Minibinder substitutions against bacterial D,D-heptose 1,7-bisphosphate phosphatase

Target sequence: MTSQRPALFLDRDGVINVDKGYVSQVADFEWIEGAAKTIAAFKARGWFVFVVTNQSGIARDYYSEHDMHTLHEWMQERLAEQGAAIDRIYYCPYHDEGENPRYRRDSFDRKPKPGMLLKAMADFPVKRESSFLIGDKQTDIDAAKAAGVAGFLFNGGDLFQFAEWTLAGFEEGNRG

Starting binder, 77 residues: QYYFEAKKFSEEEIEEFLKVLKELTESGLSGAEIYAELRKRYPNFQELFNIFPQLDKESQSILFKAMQAYREELRKQ

The site centres on the target's last helix, F160 to R175, and the neighbouring strand around F152. Binder Y35 (helix 2), L48, F49 and F52 (helix 3), and L63 and M67 (helix 4) gather around target W165. Binder R39, K57 and R71 form salt bridges with target E172, E33 and E171, respectively. All structures and binding outcomes here are computed predictions, not measurements.

1. What F49→M produces is essentially unaltered predicted binding. In binder helix 3, F49 lies against target F152, W165, T166 and G169, and its backbone hydrogen-bonds to W165. Methionine keeps all of these partners but W165. Elsewhere, binder E5 gains a salt bridge to target K145, and binder P53 loses its backbone hydrogen bond to target N155. A flexible hydrophobic side chain seems an adequate stand-in for the ring. The starting design remains the parent sequence, the best so far, on which the next step builds.

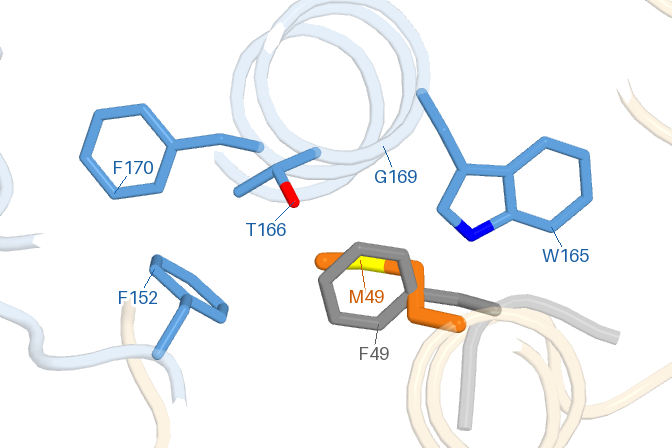
F49→M, with the old side chain in gray, the new one in orange, and target F152, W165, T166, G169 and F170 in blue. Each close-up shows one of several predicted models, with close polar atoms joined by dashes; only those that persist from model to model count as bonds in the text.

2. The modelled interface after A6→Q is more stable. In a binder loop, alanine makes no lasting contact, while glutamine just reaches target L153. Its greater length may help, though so light a touch hardly explains the gain. Q6 enters the parent sequence.

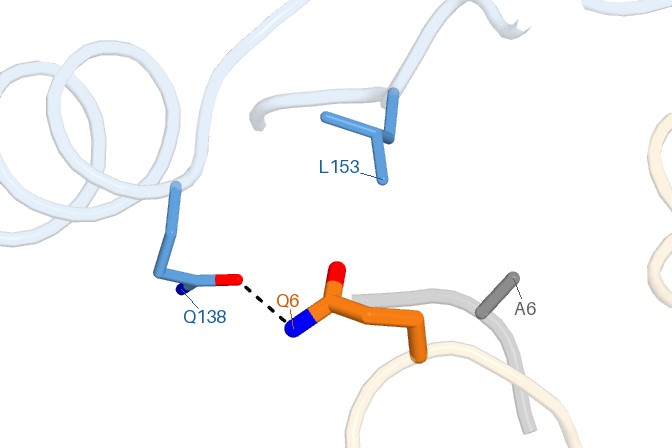
A6→Q near target Q138 and L153, with the old binder overlaid on the new pose.

3. Y35→W/R71→E appears severely detrimental to predicted binding. In the parent sequence, Y35 rests on target W165 and R71, in helix 4, grazes target A168. The variant cannot be placed reliably. Tryptophan may crowd W165, and glutamate may repel target E171, but the effects cannot be separated. Neither is kept.

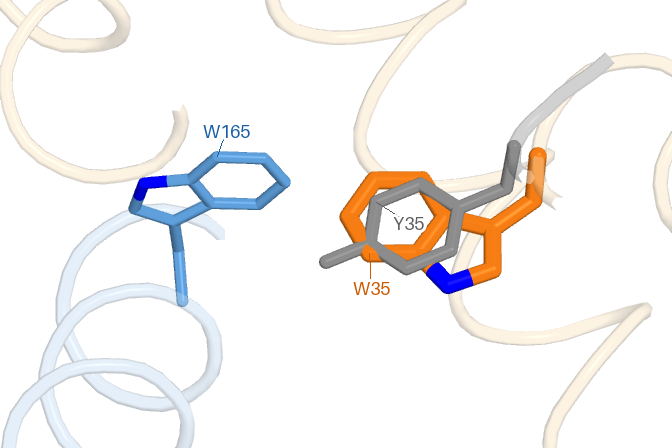
Y35→W beside target W165.

4. What L48→D/F49→A/S61→V produces is weaker predicted binding. In binder helix 3, D48 loses leucine's contact with target W165, and A49 loses all of phenylalanine's contacts. In helix 4, V61 brushes target Q161 as serine does. The binder shifts, bringing its F45 and Q46 onto target W165 and its F4 onto target A150, which probably fails to replace the lost hydrophobic packing. The parent sequence stands.

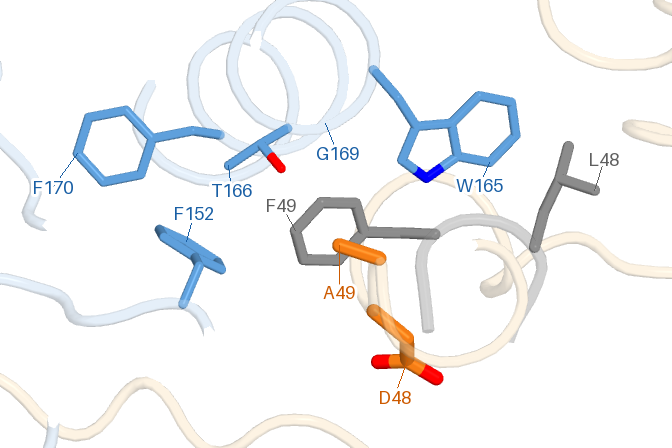
L48→D/F49→A with target F152, W165, T166, G169 and F170.

5. The interface after Q6→T/F64→T is predicted to be much less stable. Binder T6 no longer reaches target L153. In helix 4, F64 covers target F160, Q161 and E164, whereas T64 contacts and hydrogen-bonds to Q161 and W165. Binder F49 also loses its backbone bond to W165. The new polar bonds may be poor compensation for an aromatic surface, although position 6 could share the blame. Both are dropped.

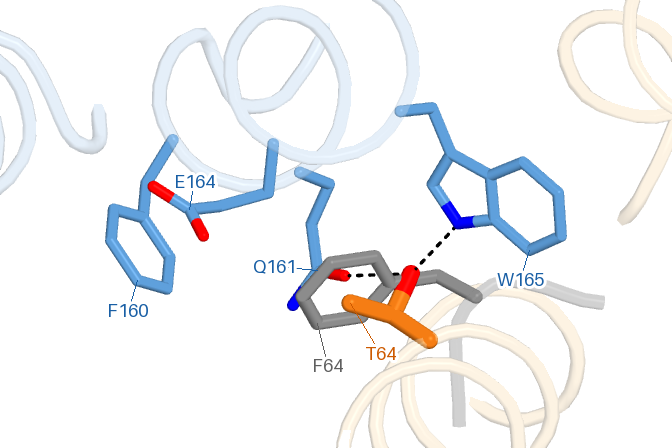
F64→T with target F160, Q161, E164 and W165.

6. L63→F appears highly detrimental to computed binding. Leucine in binder helix 4 sits against target W165, and with phenylalanine no dependable pose emerges. Both are hydrophobic, so the likely problem is shape: a rigid ring may not fit among the side chains around the tryptophan. L63 stays.

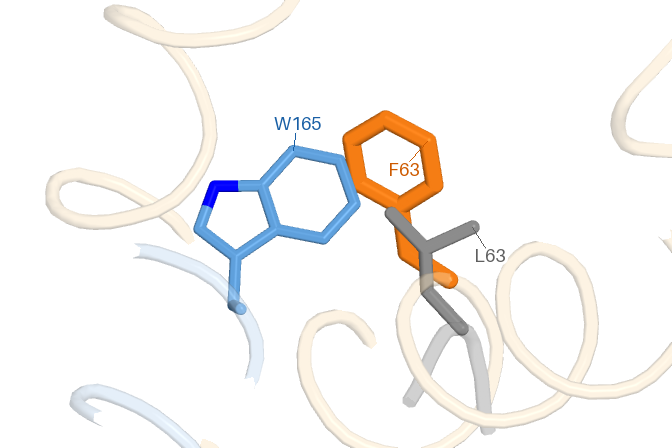
L63→F beside target W165.

7. What F52→N produces is far weaker predicted binding. From binder helix 3, F52 spans target Q161, F162 and W165, while the asparagine variant has no well-defined placement. A small polar amide presumably cannot replace a ring nestled against two aromatic residues. F52 stays.

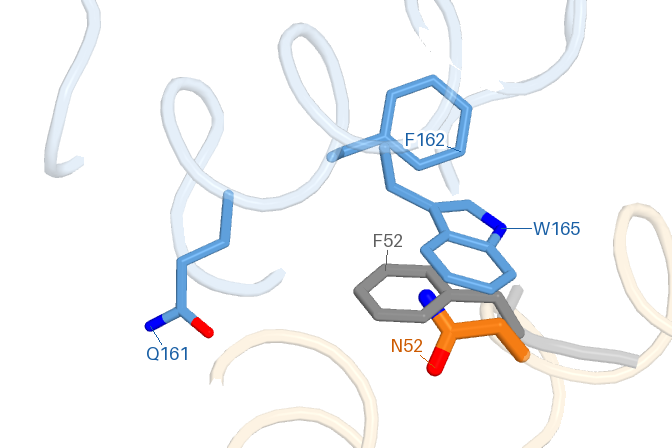
F52→N with target Q161, F162 and W165.

8. The modelled interface after F45→H/K57→H/R71→P is much less stable. In binder helix 3, F45 lies on target G169 and E172, but H45 only skims E172. In helix 4, H57 trades the salt bridge with target E33 for contact with target G156 and G157, including a hydrogen bond to the G156 backbone. P71 has no lasting contact and may distort its helix. Binder L48 also leaves target W165, and binder F49 leaves target F152. Any of these changes could contribute, and the substitutions are discarded.

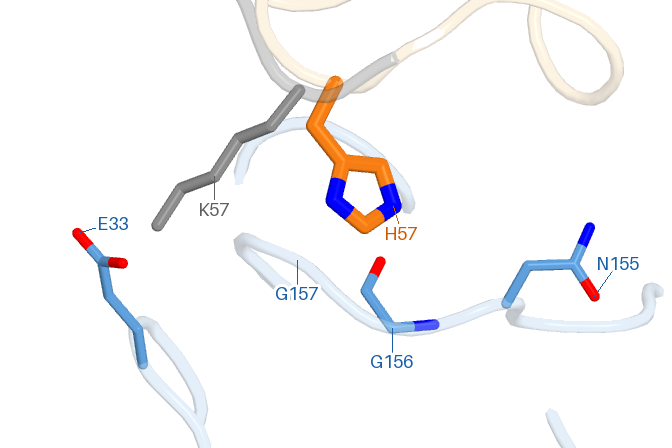
K57→H with target E33, N155, G156 and G157.

9. F49→S/F52→W appears detrimental to predicted binding. Binder S49 retains only target F152, while W52 keeps the same partners as F52. The pose moves, and binder F45 leaves target E172 for F152 and F170, perhaps filling space that the small serine vacates. A cost from the bulkier tryptophan is also possible. The parent sequence is unchanged.

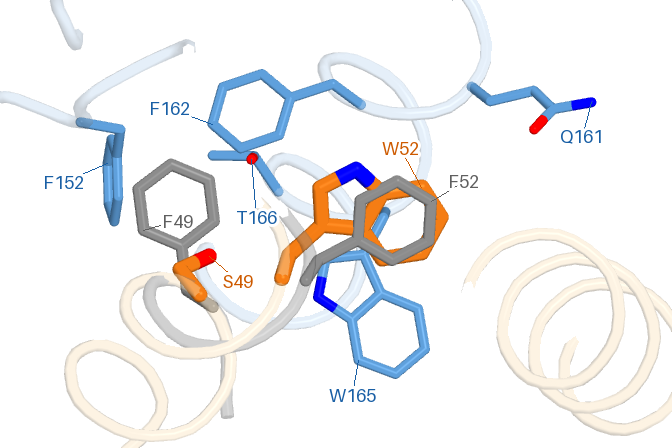
F49→S/F52→W with target F152, Q161, F162, W165 and T166, the old binder overlaid on the new pose.

10. What Q6→Y/F49→Y/F52→L produces is much weaker computed binding. The loop residue near target L153 changes along with both helix 3 rings on target W165, and no trustworthy pose remains to inspect. Burying a hydroxyl at binder position 49 or losing the ring at 52 could be costly, as could the loop change. None is carried forward.

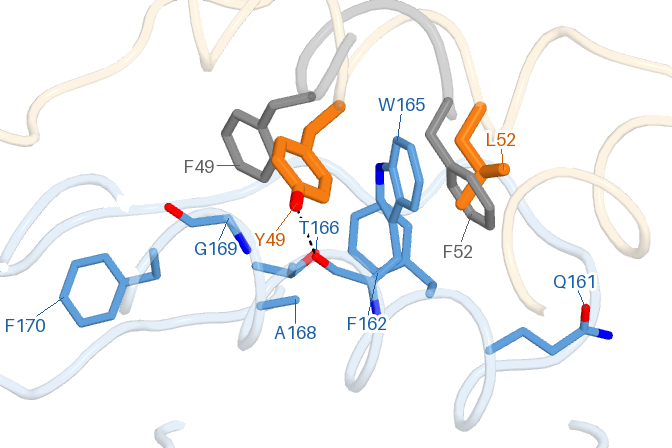
F49→Y/F52→L with target Q161, F162, W165, T166, A168, G169 and F170.

11. The interface after Q6→Y alone is predicted to be less stable. Tyrosine in the binder loop grazes target L153 just as glutamine does, so the contacts do not explain the decline. It is smaller than in step 10, suggesting that the helix 3 substitutions add harm there. Q6 stays.

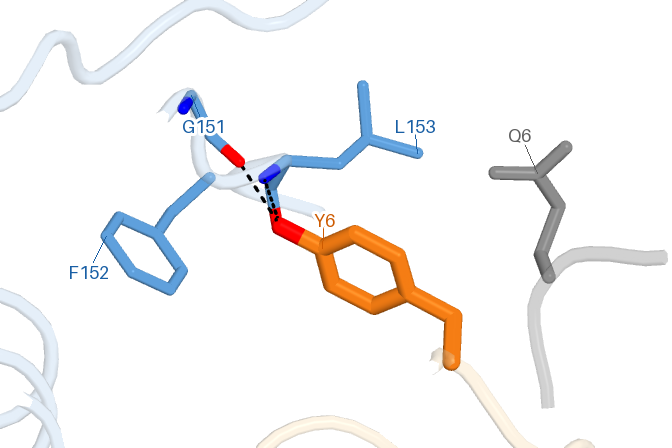
Q6→Y with target G151, F152 and L153, the old binder overlaid on the new pose.

12. Y2→F/F49→M appears beneficial to predicted binding. In the binder's N-terminal loop, Y2 has no stable contact, but F2 settles against target A150, F152, F170 and G173. M49 keeps target F152 and G169 and gives up W165 and T166. Binder L48 now hydrogen-bonds to W165 through its backbone instead of packing against it. Since F49→M alone is neutral in step 1, F2 is the likelier source of the gain, perhaps because a ring without a hydroxyl suits this nonpolar patch, though the two may cooperate. Both join the parent sequence.

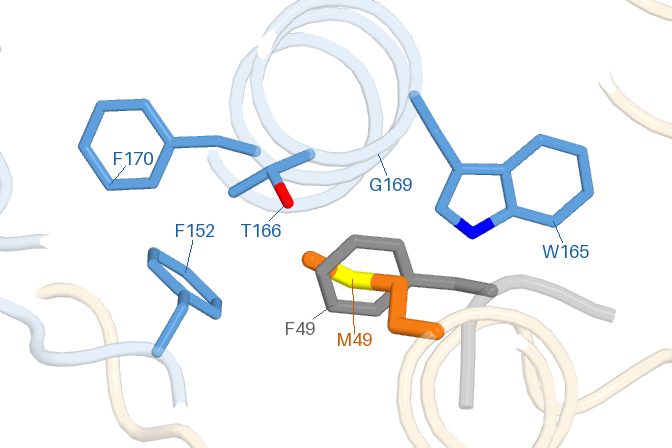
F49→M with target F152, W165, T166, G169 and F170.

13. What R39→S/F45→V/L48→K produces is tighter predicted binding. S39, in binder helix 2, gives up the salt bridge to target E172. In helix 3, V45 lies on target G169 and E172, where F45 in the parent sequence meets G173. K48 preserves the backbone bond to target W165, and binder M49 gains target F170. The smaller valine may let the helices nest more closely, but no substitution is tested alone. All three are carried forward.

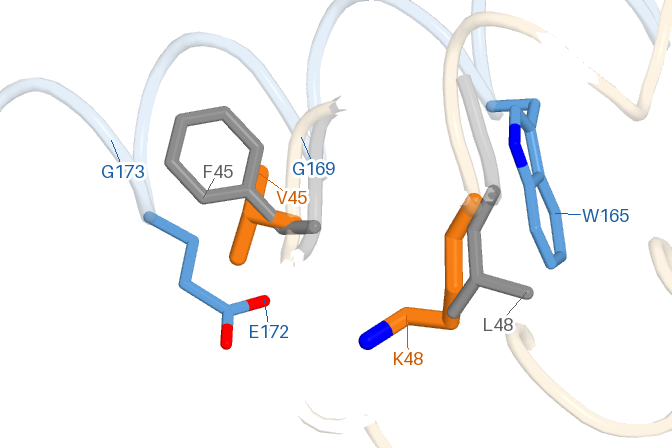
F45→V/L48→K with target W165, G169, E172 and G173.

14. The modelled interface after S39→K/V45→I is far less stable. Binder K39, like serine, finds no steady partner. The pose shifts, with I45 on target W165 instead of G169 and E172, and binder F2 loses target F152, F170 and N174. Isoleucine's extra carbon may upset a close fit and dislodge the loop, although lysine cannot be ruled out. Neither is kept.

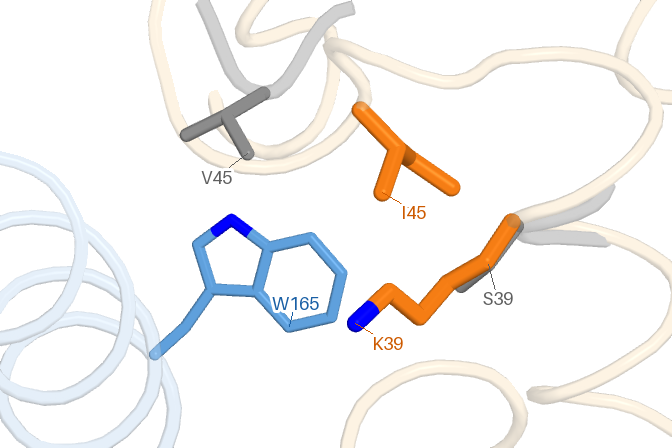
S39→K/V45→I with target W165, the old binder overlaid on the new pose.

15. Q1→K/F64→L appears strongly detrimental to predicted binding. Neither residue at the binder's N-terminus holds a target contact. In helix 4, L64 keeps target Q161 and E164 but exchanges F160 for W165. Binder M49 loses target F170, and binder P53 loses its bond to target N155. As in step 5, the decline accompanies lost contact with F160, suggesting that the ring's reach matters, though neither step isolates it. The parent sequence stands.

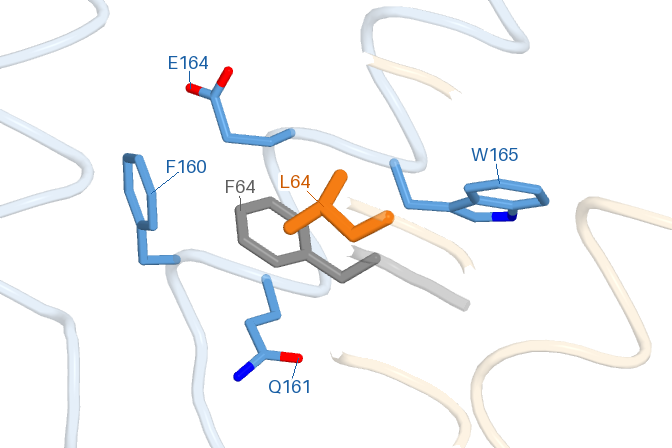
F64→L with target F160, Q161, E164 and W165.

The best design comes from step 13. It carries Y2→F/A6→Q/R39→S/F45→V/L48→K/F49→M and is predicted to bind far better than the start, with a confidently modelled interface.

Final sequence: QFYFEQKKFSEEEIEEFLKVLKELTESGLSGAEIYAELSKRYPNVQEKMNIFPQLDKESQSILFKAMQAYREELRKQ

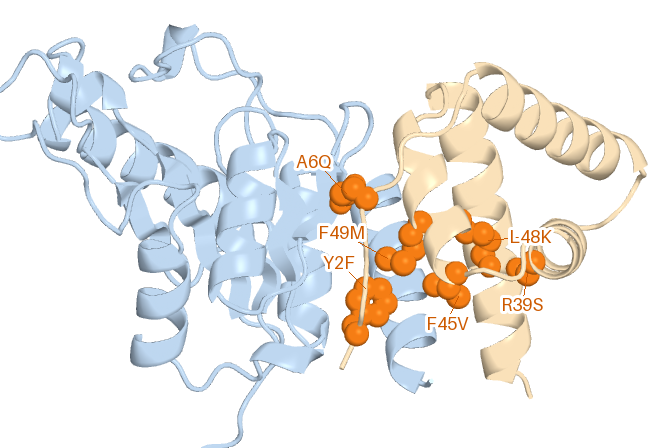
The final complex, with the target in pale blue, the binder in pale orange, and side chains that differ from the start as orange spheres.

The predictions favor a closely fitted hydrophobic shell around target W165, built from binder Y35, F52, L63 and M67, with F64 reaching target F160. They also favor covering target F152 and F170 with phenylalanine at binder position 2 and methionine at 49, alongside a compact V45 over target G169. At the edges of the final model, binder Q6 hydrogen-bonds to the backbone of target G151, and binder K57 and R71 pair with target E33 and E171. The salt bridge from binder position 39 seems dispensable, and position 48 accepts lysine while bonding through its backbone.

The predictions disfavor phenylalanine at binder position 63, asparagine at 52 and tyrosine at 6. Less certainly, because these substitutions come in groups, they argue against small residues at 49, losing the ring at 64, extra bulk at 35 or 45, and glutamate or proline at 71.